# Side-chain choices in a minibinder for a CooT family protein

The target is a CooT family nickel-binding protein from Candidatus Bathyarchaeota.

Target sequence: MKVNVMCEFKVVLDGKTVYKDVIYAKADGKNVIVKDVLGATKTFENCQIAEINVSSETLTLTSKSS

Starting binder sequence: SLAAMRGFIPAALVAAGLKQGVPVKVSFKLLDEQLRDIEREAKKNPSPIKKKAVSIFSQIVNAIKNGASEDEKKRLGSQFVDLFEELWAQQ

The predicted pose of the binder on its target:
Amino acid sequence: MKVNVMCEFKVVLDGKTVYKDVIYAKADGKNVIVKDVLGATKTFENCQIAEINVSSETLTLTSKSS
Amino acid sequence: SLAAMRGFIPAALVAAGLKQGVPVKVSFKLLDEQLRDIEREAKKNPSPIKKKAVSIFSQIVNAIKNGASEDEKKRLGSQFVDLFEELWAQQ
Repeated sequence: MKVNVMCEFKVVLDGKTVYKDVIYAKADGKNVIVKDVLGATKTFENCQIAEINVSSETLTLTSKSS
Repeated sequence: SLAAMRGFIPAALVAAGLKQGVPVKVSFKLLDEQLRDIEREAKKNPSPIKKKAVSIFSQIVNAIKNGASEDEKKRLGSQFVDLFEELWAQQ
């Protein structure tokens, strides 16, 4: 039996990699909530999901505040 | 548990992007692979919600390949996200 590493997404916020091993993400009002392979959740406040690139396994977020 | 949901995770990310009108960059080959993955997971531990999720994702794959309207893609994406969240709650 093969145990393969799943496709786990990295999170890039405003051009910087800020999280990894993301397996799920959703927009929740003004925020983005992600979950990682360990089941931990992280909330990125005042952000939106700008792009989901499956080939590069990249979830791009942009902040709404500067 | 994460293991029970593993195959549905990439599909849920695609669907979340469609629901929100976010650009989703995915090849047709990867879409086909994602569909096969959730079909496999649904076969291992069948449930009505998993069967519905597979059906909706099949429609998502076809909608992306055939260039369906943005409104149709958003509707399908929303349906899949709702099913995924329901599956998640059952874990």

All structures and outcomes here are computed predictions, and none has been checked by experiment.

## Helices 1 and 2 and the loop between them

The first candidate puts histidine in place of Leu30, in the binder's helix 2, and the modelled interaction gets weaker. Leucine rests against target Val54 and Ser55, whereas the histidine variant cannot be reliably placed on the target. A polar ring is probably a poor partner for the valine. The starting design remains the incumbent, the best design so far and the basis for the next candidate.

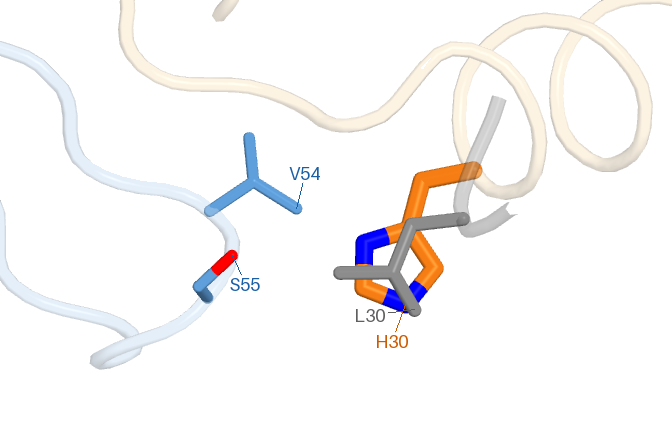
Histidine in place of binder Leu30 beside target Val54 and Ser55, with the old side chain gray, the new one orange and target residues blue. The close-ups each come from a single predicted structure, whose polar contacts are dashed; a bond that most other predictions lack is treated as absent in the text.

Lysine in place of Arg6, in helix 1, weakens the modelled interaction. Arginine lies against target Met6, but the lysine variant has no dependable bound arrangement. Both residues are positive, so net charge cannot explain the loss, and the cause stays open. Arg6 is kept.

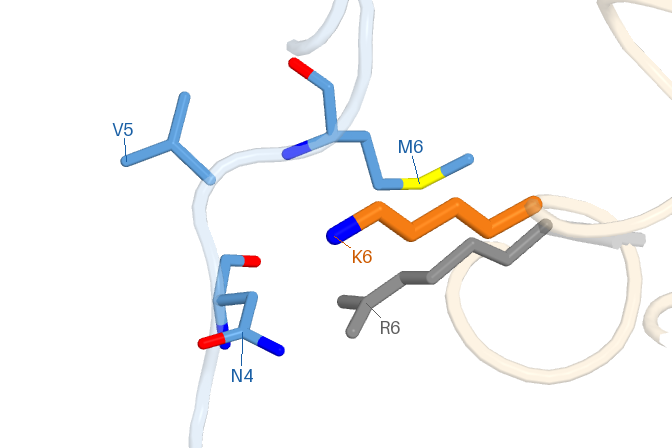
Lysine in place of binder Arg6, laid onto the incumbent's pose near target Asn4, Val5 and Met6.

With asparagine in place of Pro23, in the loop after helix 1, the modelled interaction is weaker. Pro23 makes a backbone hydrogen bond with target Ile52, while the variant's placement is too uncertain to read contacts from. Asparagine has the same backbone carbonyl, so it may instead favor a different loop shape. Proline stays.

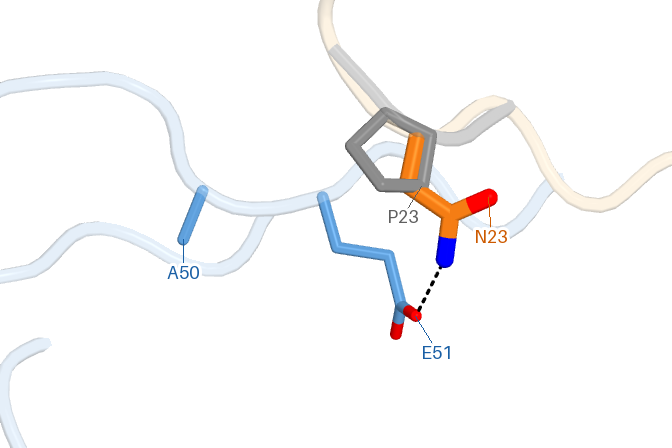
Asparagine in place of binder Pro23, near target Ala50 and Glu51.

Threonine in place of Ala16, in helix 1, strengthens the modelled interaction. Alanine only grazes target Ala25; threonine also brushes target Lys26, Ile49 and Ile52, although binder Val22 loses its contact with target Glu51. The new contacts are light, but the branched side chain plausibly fills space that alanine leaves empty. This candidate becomes the incumbent.

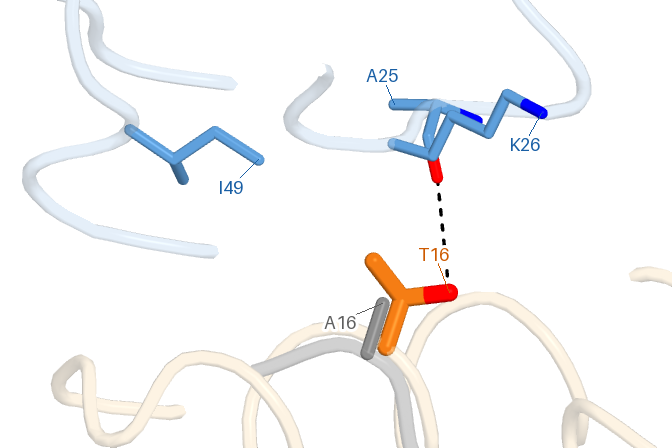
Threonine in place of binder Ala16, with target Ala25, Lys26 and Ile49.

The next candidate carries glutamate in place of Gln20, late in helix 1, and its modelled interaction is much weaker. Glutamine just reaches target Ala27, and the glutamate variant yields no trustworthy complex. Since the two side chains are similar in shape, the likely cost is a negative charge drawn out of water beside nonpolar target residues. Gln20 is retained.

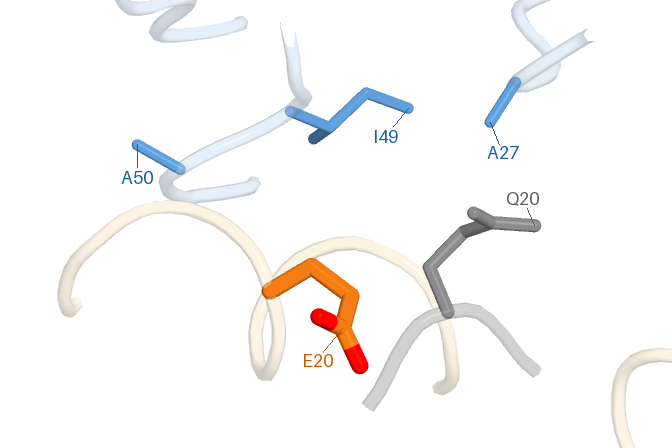
Glutamate in place of binder Gln20, laid onto the incumbent's pose near target Ala27, Ile49 and Ala50.

Leucine in place of Arg6 leaves the modelled interaction about the same. Leucine lies against target Met6 just as arginine does, which suggests that this contact needs no positive charge. A tie does not displace the incumbent, so arginine stays.

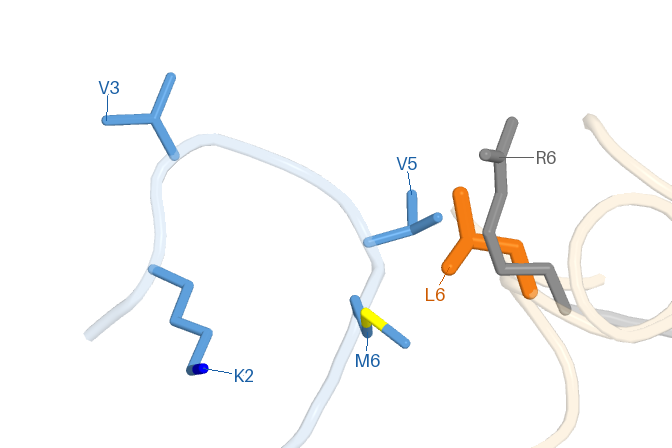
Leucine in place of binder Arg6, near target Lys2, Val3, Val5 and Met6.

## Facing the target's strands

With phenylalanine in place of Leu13, in helix 1, the modelled interaction gets much stronger. In the incumbent, leucine meets target Phe9, Ile23 and Tyr24. Phenylalanine keeps those partners and adds target Val22 and Ile52, while binder Glu85 settles against target Tyr24. A broad, nonpolar ring appears to fill this hydrophobic patch more completely. Phe13 joins Thr16 in the incumbent.

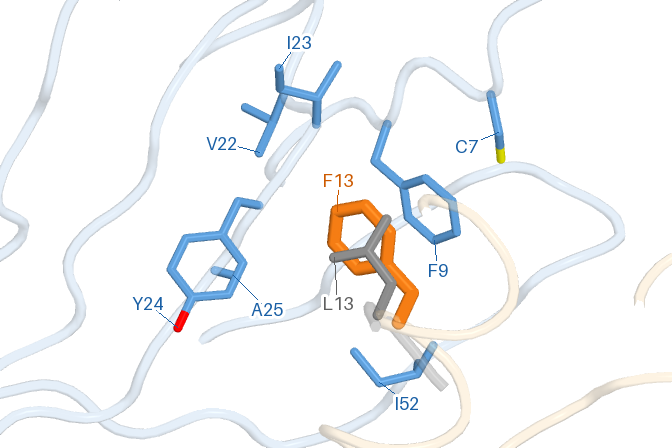
Phenylalanine in place of binder Leu13, among target Phe9, Val22, Ile23, Tyr24 and Ile52.

Leucine in place of Gln20 makes no clear difference to the modelled interaction. Glutamine now rests on target Ile49, and leucine covers both that residue and target Ala27. Binder Thr16 gains contact with target Ile52, but binder Val22 loses target Ala50. Gln20 stays, and the tolerance of leucine fits the idea that glutamate's problem is its charge.

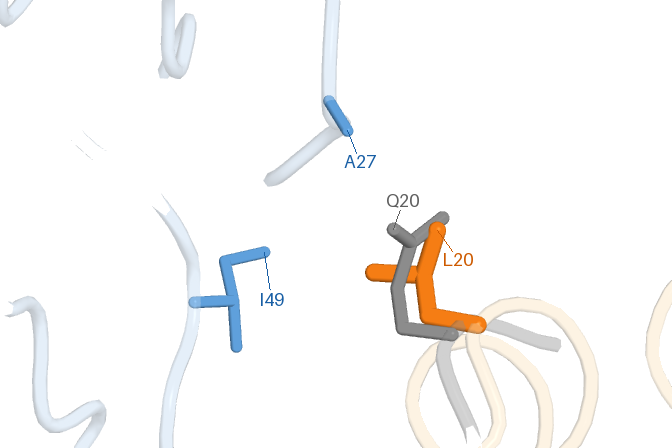
Leucine in place of binder Gln20, beside target Ala27 and Ile49.

Given arginine in place of Lys25, in the loop, the modelled interaction holds steady. Both residues lie along target Glu51 and Asn53 and form backbone hydrogen bonds with target Ile52 and Val54. Lysine's salt bridge to Glu51 disappears, as does the contact between binder Leu2 and target Met6. The backbone pairing may therefore matter more here than the salt bridge. Lys25 remains.

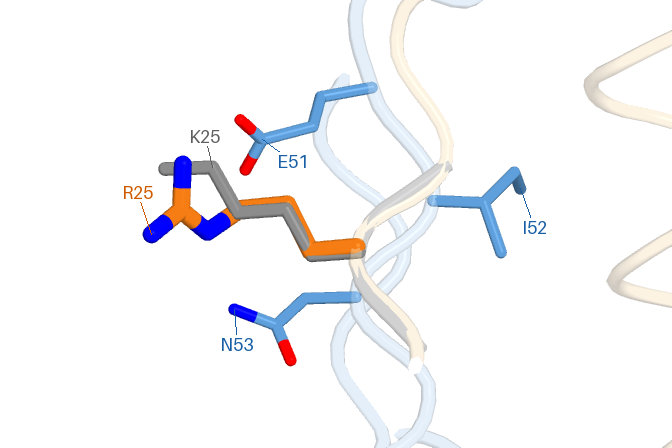
Arginine in place of binder Lys25, alongside target Glu51, Ile52 and Asn53.

Serine in place of Thr16 makes the modelled interaction much weaker. Threonine sits lightly against target Ala25 and Ile49, whereas serine hydrogen-bonds to the Ala25 backbone. Binder Gln20 gains target Ala27, and binder Val22 loses target Ala50. Serine keeps the hydroxyl but lacks the branching methyl, so threonine's advantage over both serine and alanine probably lies in filling space. Such light contacts hardly explain the size of the drop. Thr16 is kept.

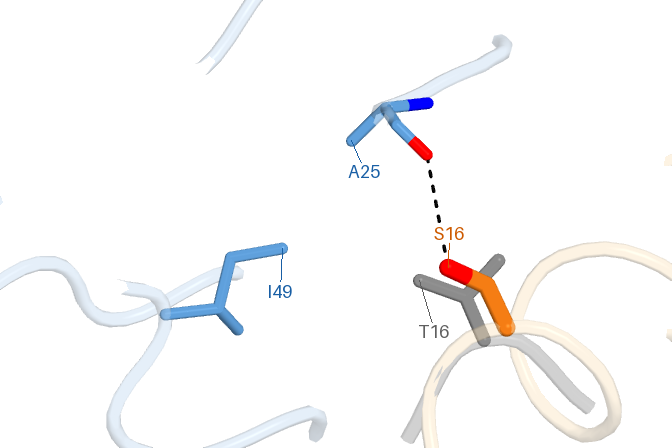
Serine in place of binder Thr16, near target Ala25 and Ile49.

Putting tyrosine in place of Phe13 gives a weaker modelled interaction. The ring still meets target Phe9, Val22 and Ile23, and hydrogen bonds appear to the target backbone at Val22, Ile23 and Tyr24, but its packing against Tyr24 and Ile52 goes. Binder Thr16 and Trp88 pick up target Ile52 and Tyr24 respectively, while binder Leu2 loses target Met6 and Val37. A hydroxyl must shed water to enter an interface, and the new bonds may not repay that cost. Phe13 stays.

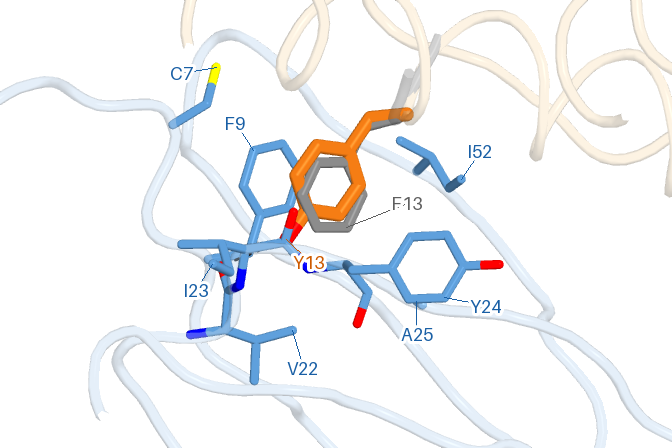
Tyrosine in place of binder Phe13, among target Phe9, Val22, Ile23, Tyr24 and Ile52.

With methionine in place of Phe13, the modelled interaction weakens. Methionine touches target Phe9, Tyr24 and Ala25 but misses target Val22, Ile23 and Ile52, although binder Thr16 moves against the last of these. Like leucine, it is nonpolar without offering a flat ring, so shape seems to count as well as hydrophobicity. The incumbent is unchanged.

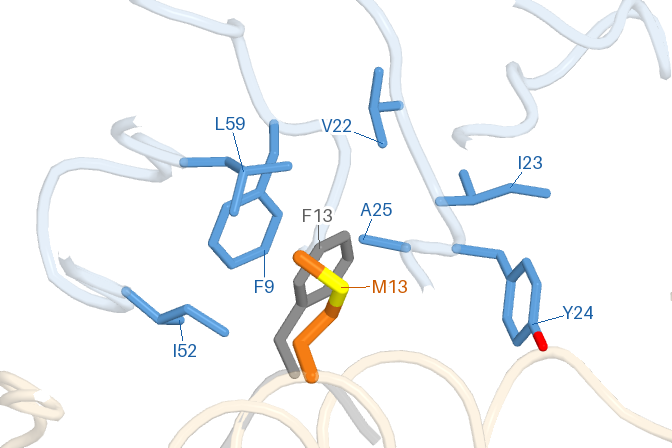
Methionine in place of binder Phe13, with target Phe9, Val22, Ile23, Tyr24, Ala25 and Ile52.

## The first turns of helix 1

Lysine in place of Leu2 weakens the modelled interaction. Leucine leans on target Met6 and Val37, while lysine finds no lasting partner. Further along, binder Thr16 gains target Ile52 and binder Val22 loses target Ala50. The charged side chain presumably prefers water to this nonpolar surface, and Leu2 is kept.

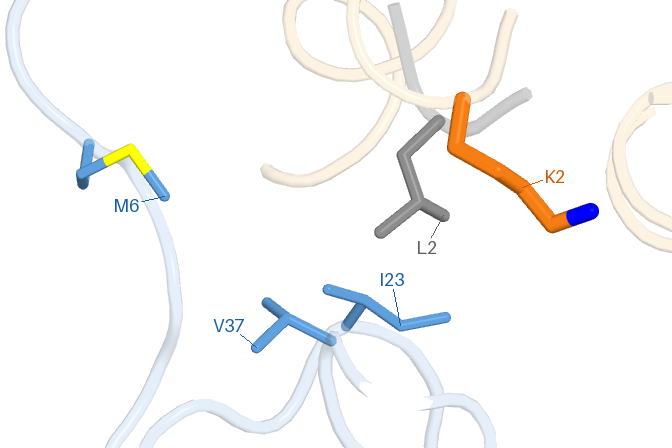
Lysine in place of binder Leu2, near target Met6, Ile23 and Val37.

With phenylalanine in place of Leu2, the modelled interaction is essentially unchanged. The ring rests on target Ile23 instead of Met6 and Val37. Read alongside the lysine result, this suggests that the position needs a hydrophobic contact but is flexible about where it falls. Leucine stays.

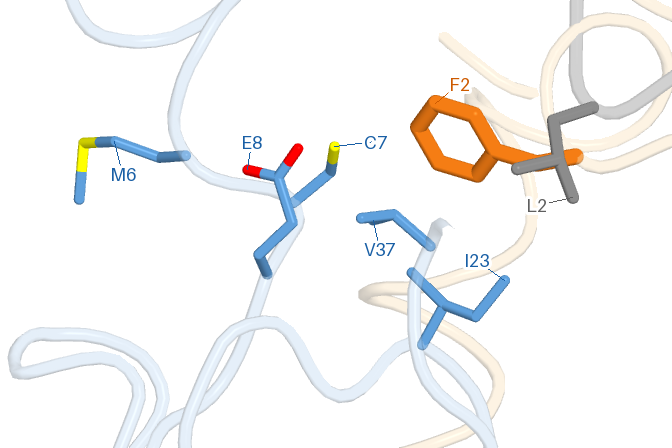
Phenylalanine in place of binder Leu2, near target Met6, Cys7, Glu8, Ile23 and Val37.

Tyrosine in place of Pro10 neither strengthens nor weakens the modelled interaction appreciably. Proline touches target Cys7; tyrosine also reaches target Phe9, Val54 and Glu57, with a hydrogen bond to the glutamate. Binder Ile9 gains target Cys7, and binder Trp88 loses target Lys35. The contacts do not explain why the wider footprint brings no benefit, and Pro10 remains.

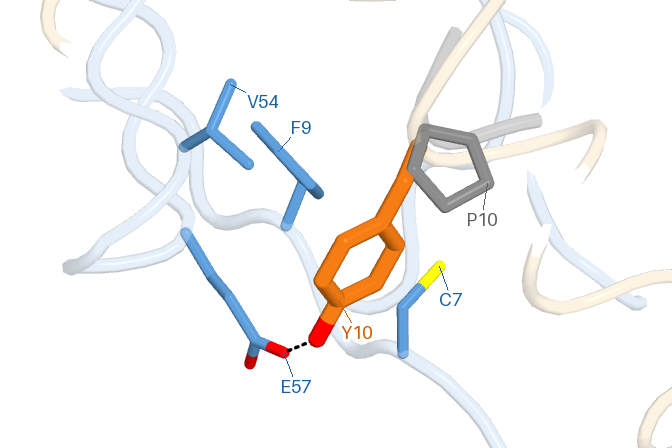
Tyrosine in place of binder Pro10, with target Cys7, Phe9, Val54 and Glu57.

## Helix 4, helix 1 and the loop

Methionine in place of Trp88, in helix 4, makes the modelled interaction stronger. Tryptophan lies against target Ile23 and Lys35, whereas methionine lies against target Tyr24. In helix 1, binder Arg6 and Ile9 gain contact with target Cys7, and binder Leu2 loses target Met6. Methionine often packs well on aromatic rings, and its slimmer, flexible chain may also let the binder seat more comfortably. Met88 is carried into the incumbent.

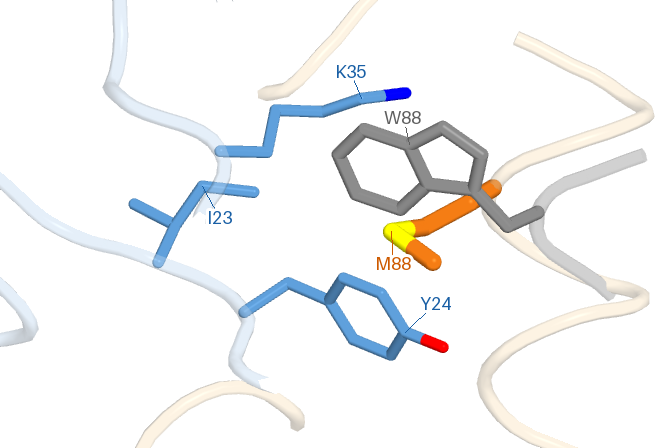
Methionine in place of binder Trp88, beside target Ile23, Tyr24 and Lys35.

On this incumbent, lysine in place of Arg6 leaves the modelled interaction much as it is. Arginine now hydrogen-bonds to the backbone of target Asn4 and touches target Cys7, while lysine simply rests against Asn4. The same substitution is unfavorable in the starting design, so the substitutions adopted since may make the binder less dependent on this position. Arg6 is retained.

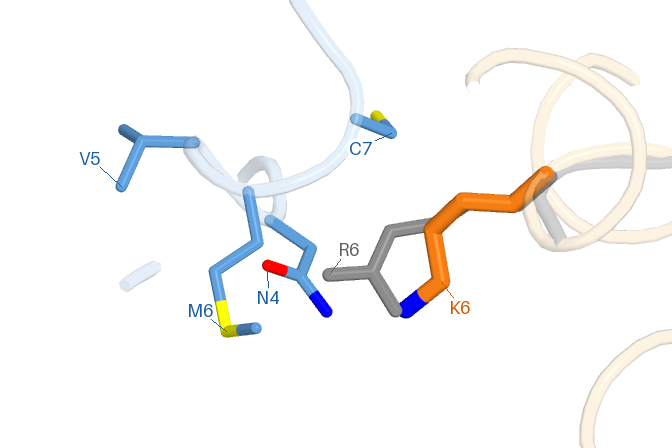
Lysine in place of binder Arg6, near target Asn4, Val5, Met6 and Cys7.

Tyrosine in place of Phe13, now alongside Met88, makes the modelled interaction much weaker. Tyrosine keeps contact with target Phe9, Ile23 and Ile52 and hydrogen-bonds to the backbone of target Val22 and Ile23, but no longer packs against target Val22 or Tyr24. Binder Thr16 and Val22 gain target Ile52, while binder Gln20 loses target Ile49 and binder Val22 loses target Ala50. In both settings, the hydroxyl appears to disturb a good nonpolar fit. Phenylalanine stays.

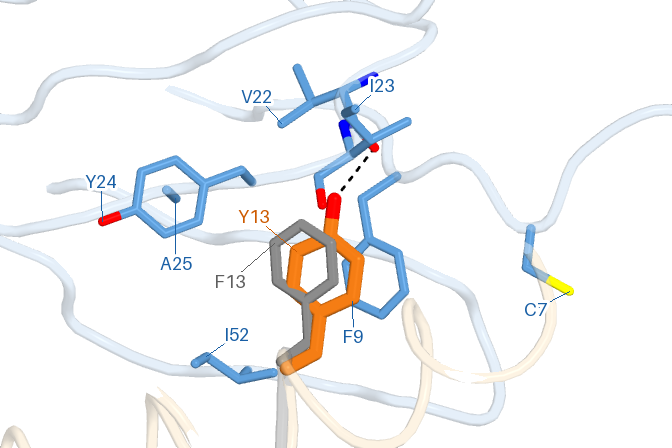
Tyrosine in place of binder Phe13, shown with target Phe9, Val22, Ile23, Tyr24 and Ile52.

With lysine in place of Pro23, the modelled interaction stays level. The backbone hydrogen bond to target Ile52 survives and lysine adds contact with target Glu51, while binder Gln20 loses target Ile49. Proline's ring thus seems dispensable here, and the earlier loss may reflect asparagine itself or the different incumbent. Pro23 is kept.

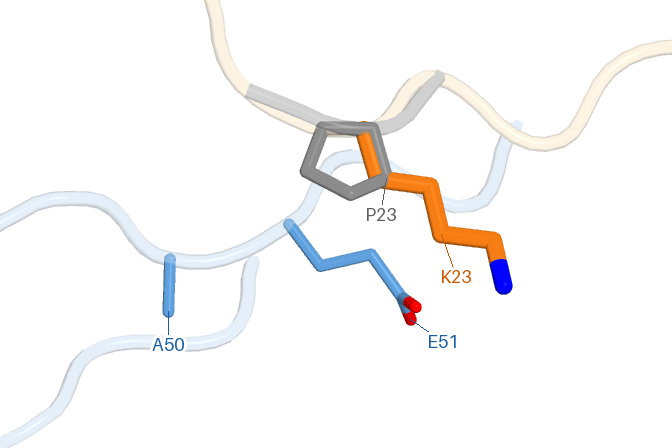
Lysine in place of binder Pro23, near target Ala50 and Glu51.

## The interface as a whole

The best design has threonine in place of Ala16, phenylalanine in place of Leu13 and methionine in place of Trp88. Its modelled interaction is much stronger than that of the starting design, and its interface is predicted with confidence.

Final binder sequence: SLAAMRGFIPAAFVATGLKQGVPVKVSFKLLDEQLRDIEREAKKNPSPIKKKAVSIFSQIVNAIKNGASEDEKKRLGSQFVDLFEELMAQQ

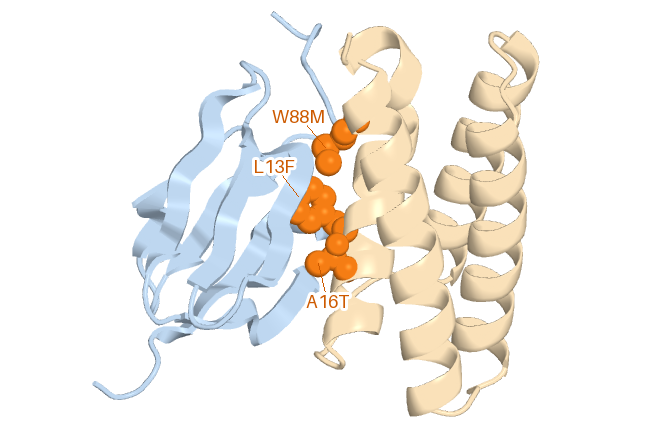
The whole final complex, with the target pale blue, the binder pale orange and the side chains of binder Phe13, Thr16 and Met88 as orange spheres.

Above all, the predictions favor phenylalanine at binder position 13, against target Phe9, Val22, Ile23, Tyr24 and Ile52. Leucine, methionine and tyrosine all do less well. Nearby, they favor a small branched threonine at position 16 and an uncharged residue at position 20. In helix 4, methionine is preferred to tryptophan at position 88, where it joins binder Phe84 and Glu85 around target Tyr24.

The favored design also pairs the backbone of binder positions 23 and 25 with the target's backbone at Ile52 and Val54, an arrangement that tolerates lysine at 23 or arginine at 25. Hydrophobic residues complete the interface: leucine or phenylalanine at position 2, and leucine at position 30. Positions 6 and 10 allow some variation, though at 6 this depends on the rest of the design.

The predictions argue against lysine at binder position 2, glutamate at 20, asparagine at 23 and histidine at 30. They also disfavor trading nonpolar fit for hydrogen bonds at positions 13 and 16, where tyrosine and serine each bond to the target's backbone and still weaken the modelled interaction.